Designing a minibinder against ribosomal RNA large subunit methyltransferase H

A helical tryptophan marks one end of this site on ribosomal RNA large subunit methyltransferase H from Gammaproteobacteria. Prolines, leucines and isoleucines lie beside it, with serines and charged residues farther along. The binder is a 65-residue miniprotein that lays two helices across this surface. All structures and binding outcomes here are computed by a model, not measured.

Target sequence: MLITLIAVGHKMPAWVEAGYQDYAERLKGGVSLQLKEIPLQKRSDKNQIAAARQKEDEQILQTLAQADYIVTLDIPGKVHSSEALAERLQLWQQQARHLALVIGGPEGLSEAVKAKANESWSLGKLTLPHPLVRIIVAEALYRAWSINQNHPYHRA

Starting binder: SREELERELAETEARMEEVVARMKELYEKFDDGTITEAENREWRELFRELIRLRRRQEELERRLQ

Folding the sequences together gives this model.
Amino acid sequence: MLITLIAVGHKMPAWVEAGYQDYAERLKGGVSLQLKEIPLQKRSDKNQIAAARQKEDEQILQTLAQADYIVTLDIPGKVHSSEALAERLQLWQQQARHLALVIGGPEGLSEAVKAKANESWSLGKLTLPHPLVRIIVAEALYRAWSINQNHPYHRA
Amino acid sequence: SREELERELAETEARMEEVVARMKELYEKFDDGTITEAENREWRELFRELIRLRRRQEELERRLQ
């Protein structure tokens, strides 16, 4: 199963890119994770925000057309323990060849993107800085994968 | 005791809020180009702490089920 993590691109420090890649590269055994960055559009005023969001949304929806299962990251979504996410990961592998996992832009997820979702996953109540969501997602997926592989990374 | 676990969970969540708030401030400094090397190191350490706090939160929630 290929997981495409879709995120609106932001200017990021090198340690953010390295941190994401470190976790993503550790996924093996029929699970792979790749990042698709949607170019961030300029937002100087309220009218620019709407146009920027629409352009980003169009590119997100275009990328979603390649997936056979769509999961959104949204605070109202379902919170998973590491064990529950490990179970979800196994079920996703049975259902999908290509799963899309969508992080909302600065203004959140559009209604059009939400309407495409097969399920919604919550990382909790706190709104995280956008560039860090990808590392947290990658770590969470690796931890869930390590449970399914009985790998020592996740010992509780 | 259950009361002790609930107190530890509340403390963990309170610290998570502080960490995220500071990380948002540092992101703004990074985005506008005013972040220092010391602040960038602080940002990485806060991220590592956030990962530990999220694991602690999960463990406490499991024990309270």

Each round applies several changes to the baseline, the best binder so far, and is judged against it. Changed residues always belong to the binder, and the residues they contact belong to the target.

Round 1. L50I, R55D and E58R alter helix 2. L50 grazes target L128 and I136, R55 forms a salt bridge with E139 and hydrogen-bonds to Y153, and E58 hydrogen-bonds to S82. The predicted effect is strongly negative, and the baseline stands. I50 meets L132 and D55 pairs with R143, but the E139, Y153 and S82 bonds disappear, as does the salt bridge from binder R62 to target E83. The new pairing probably cannot repay these polar losses.

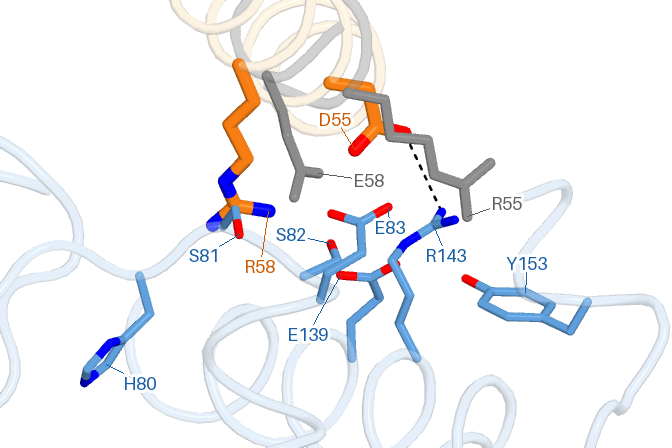
E58R and R55D near target S82, E83, E139 and R143, with old side chains gray, new ones orange and target residues blue. The close-ups each come from a single predicted structure, whose polar contacts are dashed; some don't hold up in repeat predictions, and the text doesn't count them.

Round 2. The changes are Y27F, D31E and R54A. On helix 1, Y27 rests on target P129 and P131 and D31 brushes K11; on helix 2, R54 hydrogen-bonds to the L123 backbone. The modelled interface deteriorates sharply, so nothing is kept. F27 retains the prolines, and both it and E31 reach H10, while A54 has no stable partner. Losing the arginine's long reach to the loop backbone is a plausible cause.

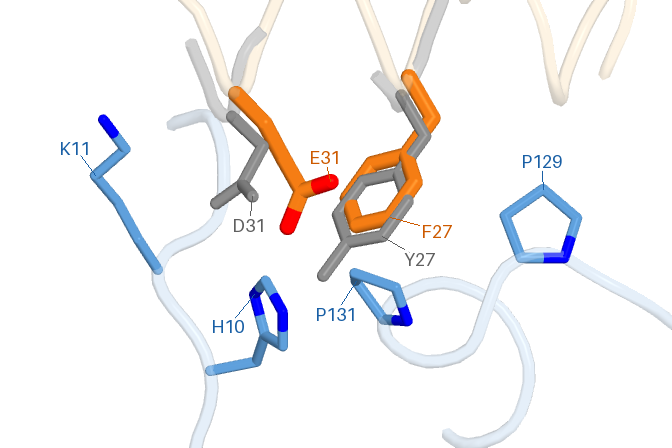
Y27F and D31E with target H10, K11, P129 and P131.

Round 3. E17Y, L50I and E58D come together. E17 lightly touches target L126, L50 grazes L128 and I136, and E58 lies against S81 and S82, bonding to the latter. The set is computed to be unfavorable and is dropped. Y17 packs against L126, while I50 only skims I136. The shorter D58 keeps the hydrogen bonds but loses the serine packing. These modest differences do not clearly explain the result.

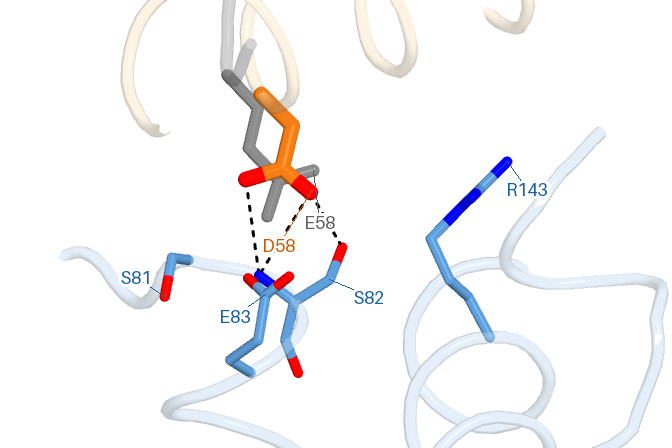
E58D beside target S81, S82, E83 and R143.

Round 4. This round tests M23F, K24V and R55H. M23 contacts target L132, K24 bonds to the T127 backbone and lies on P129, and R55 pairs with E139 close to the positive R143. The predicted effect is neutral, leaving the baseline in place. F23 adds W15 and P129, V24 loses the backbone bond, and H55 hydrogen-bonds to both E139 and R143. Gains and losses may cancel.

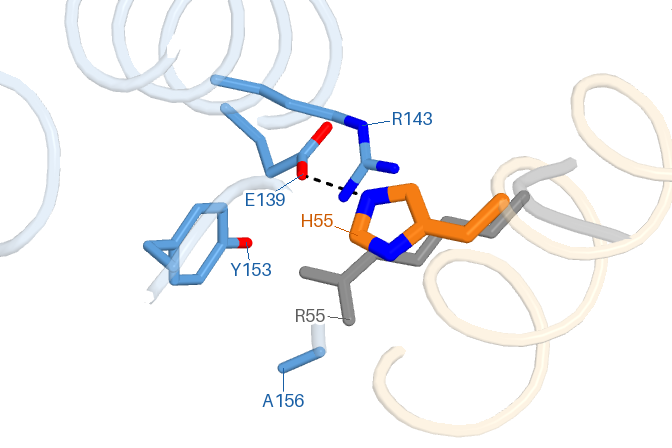
R55H among target E139, R143, Y153 and A156.

Round 5. F30E replaces a ring lying across target K11, M12 and P13, and R54Q replaces the arginine bonded to the L123 backbone. The pair is predicted to be damaging and is discarded. E30 holds only P13, Q54 makes no lasting contact, and binder N40 loses its hydrogen bond to target W15. A carboxylate likely covers this loop less well than a ring, and glutamine may be too short to reach L123.

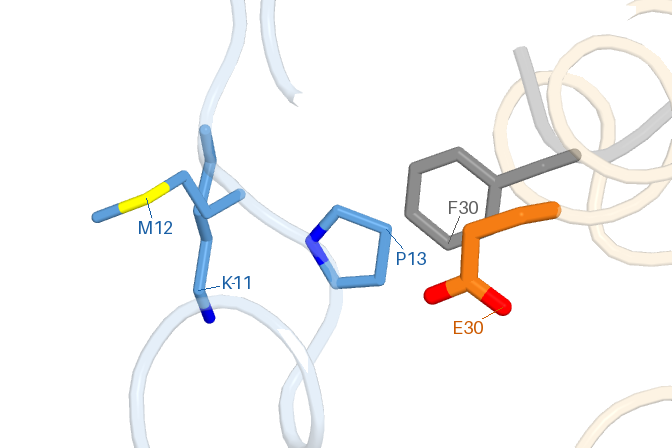
F30E against target K11, M12 and P13.

Round 6. The changes are Y27F, W43A and R55H. Y27 sits on target P129 and P131, W43 on P13 and W15, and R55 contacts E139, R143 and Y153. The modelled interface improves, and all three changes enter the baseline. F27 now also reaches P13, W15, V16 and L132, A43 just grazes W15, and H55 bonds to E139 and R143. Since F27 lacks this reach in round 2, removing the bulky tryptophan may let it settle into the nonpolar patch. Histidine may also ease repulsion from R143, though no change is tested alone.

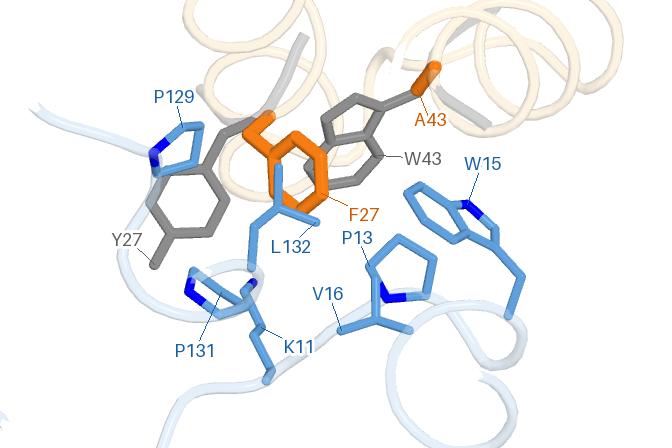
Y27F and W43A with target P13, W15, V16, P129, P131 and L132.

Round 7. V20Y, K24A and F47Y are applied. V20 touches target L128, K24 holds the T127 backbone and P129, and F47 spans W15, L132, I135 and I136. The combination is computed to be highly unfavorable and is set aside. Y20 spreads over L126, L128 and P129, A24 gives up the hydrogen bond, and Y47 loses L132 and I136. A hydroxyl at 47 may suit these hydrocarbon side chains poorly, and bulk at 20 could shift the fit.

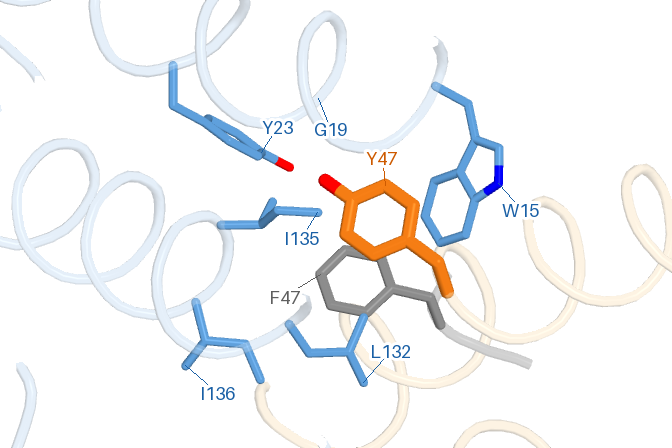
F47Y near target W15, L132, I135 and I136.

Round 8. This round combines F27L, I51R and R54P. F27 fills the patch around target W15 and P131, I51 touches E139, and R54 contacts the L123 backbone and I136. A large negative effect is predicted, and the baseline holds. L27 loses P13, W15 and V16, R51 bonds to target Y23, and P54 has no steady contact. Leucine probably underfills the patch, while proline removes the bond to L123 and may distort helix 2.

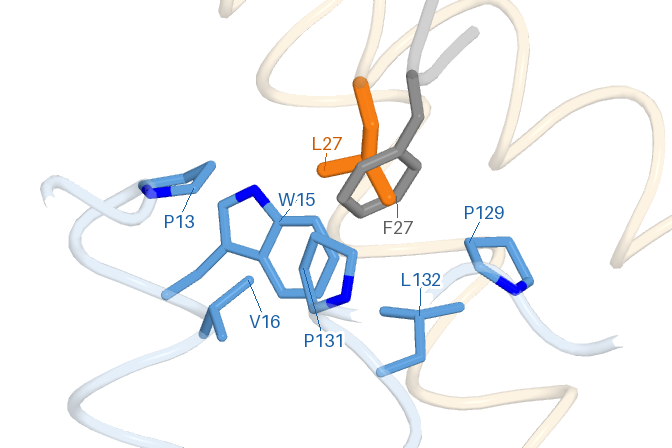
F27L among target P13, W15, V16, P129, P131 and L132.

Round 9. The changes are M23R, F47Y and E58D. M23 and F47 share target L132, F47 also meets W15, I135 and I136, and E58 bonds to S82. The set is predicted to be severely damaging and is not kept. The variant cannot be placed reliably on the target, so its contacts are unknown. Bringing a charge and a hydroxyl to the nonpolar surface around L132 is one possible cause.

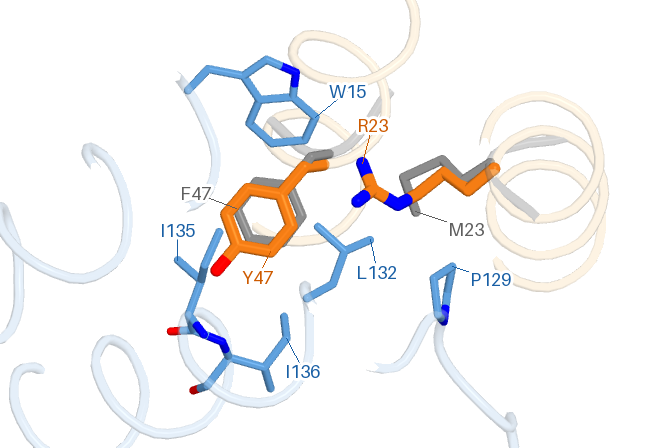
F47Y and M23R, overlaid on the baseline pose, with target W15, P129, L132, I135 and I136.

Round 10. R44K and F47A alter neighboring turns of helix 2. R44 lies against target W15, and F47 covers W15, L132, I135 and I136. The predicted effect is positive, and both changes carry forward. K44 and A47 each contact W15, and binder A43 now packs against it too. Although the other contacts of position 47 are gone, a small side chain may let the helix sit more snugly on the tryptophan. The lysine's contribution cannot be separated out.

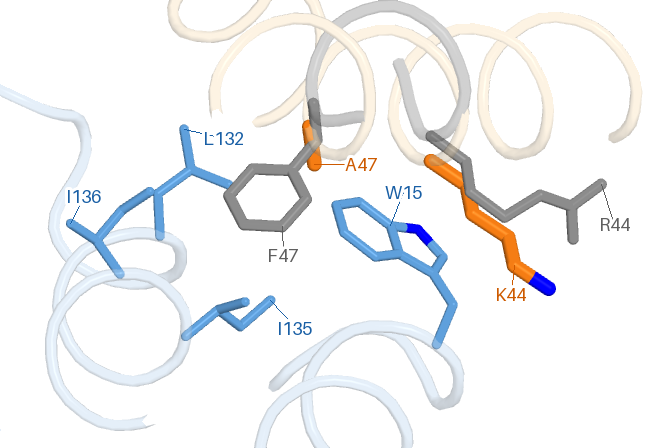
F47A and R44K with target W15, L132, I135 and I136.

Round 11. E17V, K24H and H55R are tested. E17 rests on target L126, K24 on the T127 backbone and P129, and H55 bonds to E139 beside R143. The modelled interface is about as good as before, and the baseline stays. V17 and H24 reproduce the old contacts. R55 trades the E139 bond for one to the A156 backbone, which perhaps offsets placing its charge near R143.

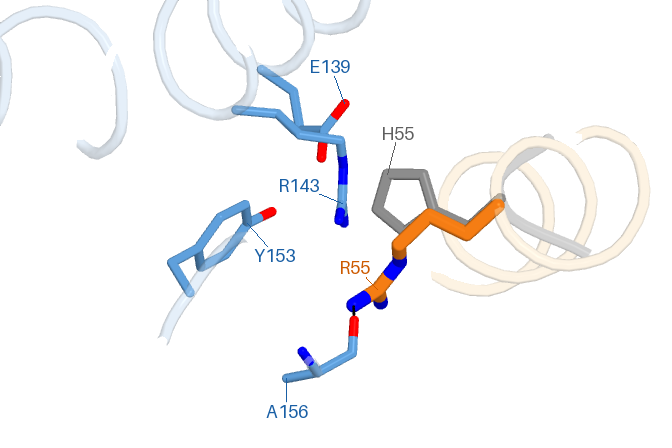
H55R near target E139, R143, Y153 and A156.

Round 12. F27H, F30Y and A43Q alter the tryptophan end of the interface. F27 occupies the nonpolar patch, F30 covers target K11 through P13, and A43 touches W15. This variant is computed to be unfavorable and is dropped. Y30 gains a hydrogen bond to the K11 backbone and Q43 one to W15, but H27 retains only P131. The added polar bonds apparently do not replace the phenyl ring's broad packing.

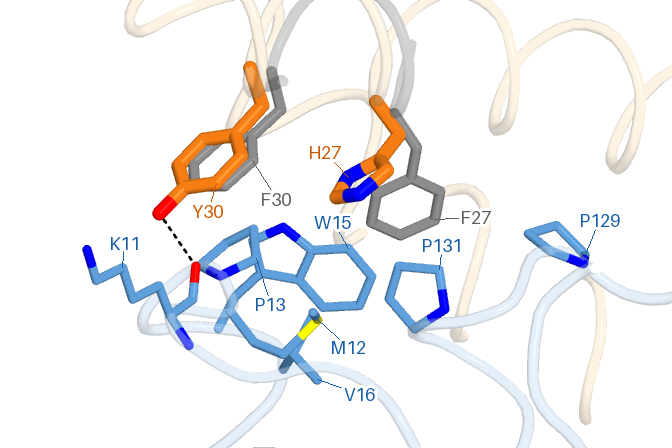
F27H and F30Y with target K11, M12, P13, W15 and P131.

Round 13. The changes are K24H, K44V and E58L. K24 bonds to the target T127 backbone, K44 leans on W15, and E58 engages S81 and S82. They are predicted to be tolerated, without displacing the baseline. H24 and V44 preserve their predecessors' contacts, L58 merely brushes V79 and H80, and binder H55 loses its bond to target E139. Neither that bond nor those to S82 therefore seem essential here.

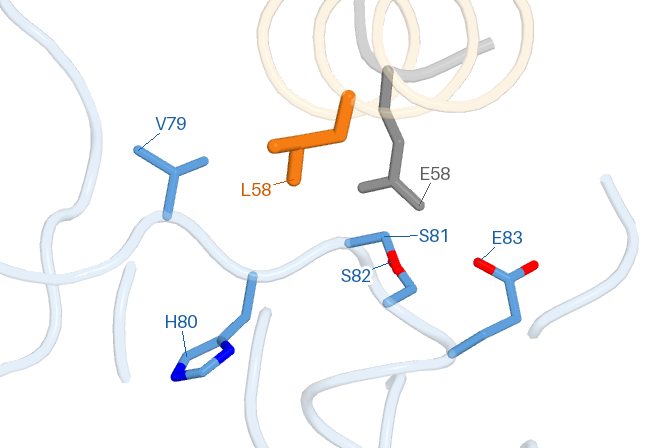
E58L beside target V79, H80, S81, S82 and E83.

Round 14. M23A, K24R and L50F come together. M23 packs against target L132, K24 contacts T127 and P129, and L50 skims L128, L132 and I136. Little net effect is predicted, so the baseline remains. A23 makes only glancing contact, R24 keeps the backbone bond, and F50 settles on L126, L128 and I136. The larger residue at 50 may compensate for the smaller one at 23.

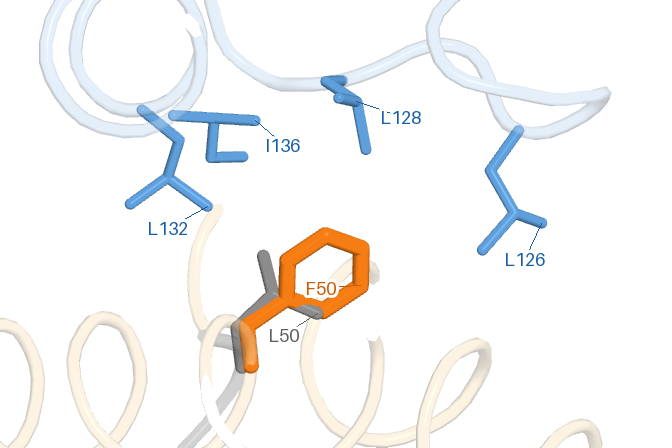
L50F among target L126, L128, L132 and I136.

Round 15. This round tests K24Y, E37P and R48D. Only K24 has steady target partners, T127 and P129. The result is computed to be neutral, and none is adopted. Y24 lies along T127, L128 and P129, bonding to the backbone of the first two, while P37 and D48 still have no lasting contact. Extra contact with this loop seems to add little, unless the other changes mask a gain.

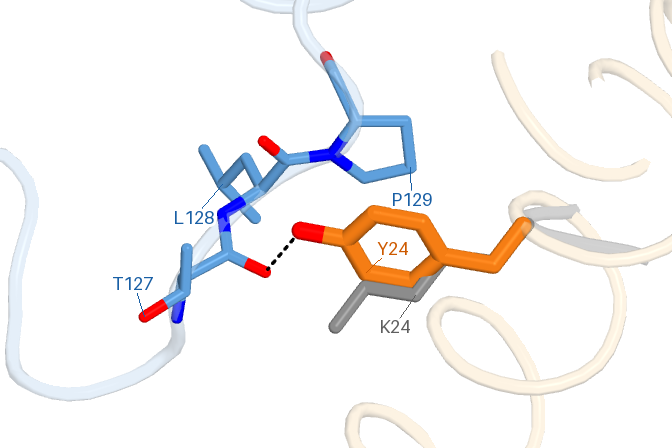
K24Y along target T127, L128 and P129.

Round 16. K44R, R54P and E58M alter helix 2. K44 touches target W15, R54 reaches L123 and I136, and E58 bonds to S82. The modelled interface deteriorates, and the baseline is retained. R44 stays on W15, P54 loses both partners, and M58 grazes H80 and S81. Because round 13 tolerates losing the S82 bonds, proline at 54 is the likeliest cause.

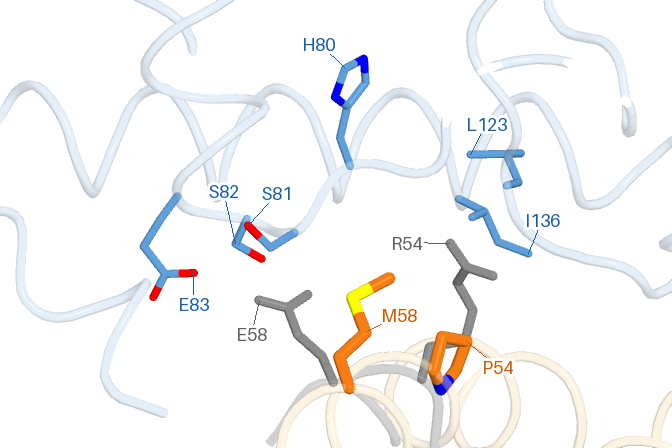
E58M and R54P with target H80, S81, S82, L123 and I136.

Round 17. The changes are S1G, M23L and K24Y. S1, at the binder's tip, has no stable target contact; M23 meets target L132, and K24 meets T127 and P129. The set is predicted to be tolerated, with no gain to carry forward. G1 is likewise unengaged, L23 keeps L132, and Y24 again bonds to the T127 and L128 backbone. Leucine appears to be an adequate nonpolar substitute for methionine.

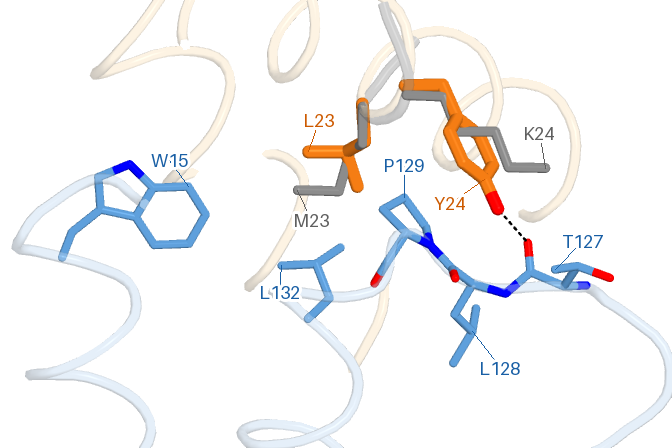
K24Y and M23L near target T127, L128, P129 and L132.

Round 18. A47F and H55N are paired. A47 touches target W15, while H55 bonds to E139 and rests on R143. The predicted effect is negative, and neither change is kept. F47 regains L132, I135 and I136, but binder A43 loses its packing on W15, and N55 only brushes R143. This fits the idea that a ring at 47 holds the helix off the tryptophan, although the losses at 55 could also account for it.

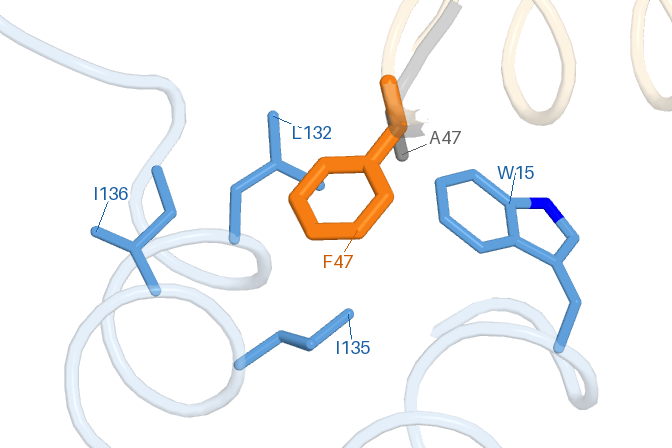
A47F with target W15, L132, I135 and I136.

Round 19. K24R, F27M and E58I are applied. K24 contacts target T127 and P129, F27 spans the patch between W15 and L132, and E58 engages S81 and S82. The combination is predicted to be damaging, and the baseline stands. R24 keeps its contacts, M27 holds only P13 and P131, and I58 touches S81. Given the earlier tolerance at 24 and 58, losing the aromatic ring probably matters most.

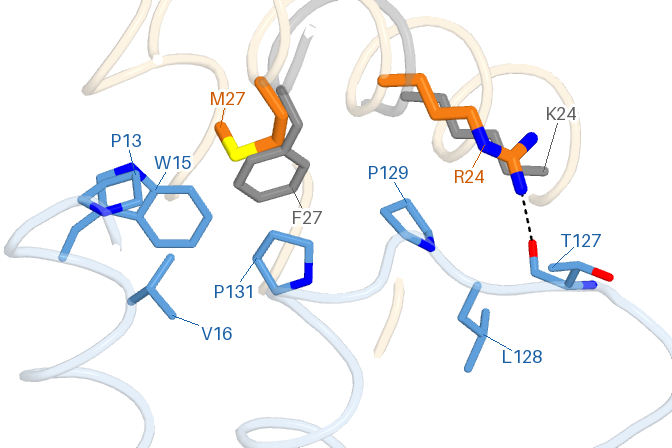
F27M and K24R with target P13, W15, V16, T127, P129 and P131.

The best design overall is the baseline from round 10, carrying Y27F, W43A, R44K, F47A and R55H. Its interface is modelled with confidence and is computed to be far more favorable than that of the starting binder.

Final binder: SREELERELAETEARMEEVVARMKELFEKFDDGTITEAENREAKELARELIRLRHRQEELERRLQ

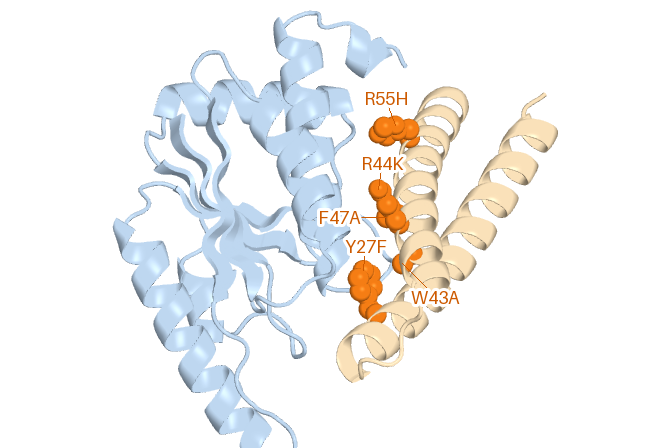
The final complex, with the target pale blue, the binder pale orange and side chains that differ from the start as orange spheres.

The predictions favor a close nonpolar fit around target W15. Phenylalanine at binder position 27 links P13, W15 and V16 with P129, P131 and L132, a fit seen with alanine at 43. Alanine at 47 also lies against W15, while binder F30 covers the target loop from K11 to P13. Farther along, the favored designs keep binder R54, whose long side chain donates a hydrogen bond to the target L123 backbone, and place histidine or arginine at 55 near target E139 and R143. Binder positions 23, 24 and 44 accept several side chains, and leucine can stand in for E58.

The predictions disfavor sets that put leucine, histidine or methionine at 27, glutamate at 30, an aromatic ring (especially tyrosine) at 47, or aspartate or asparagine at 55, as well as every set that replaces R54. Because the changes come in groups, these assignments remain inferences. More contact is not reliably better on this target: the predictions favor a well-seated ring beside W15, with small residues on the neighboring helix to leave it room.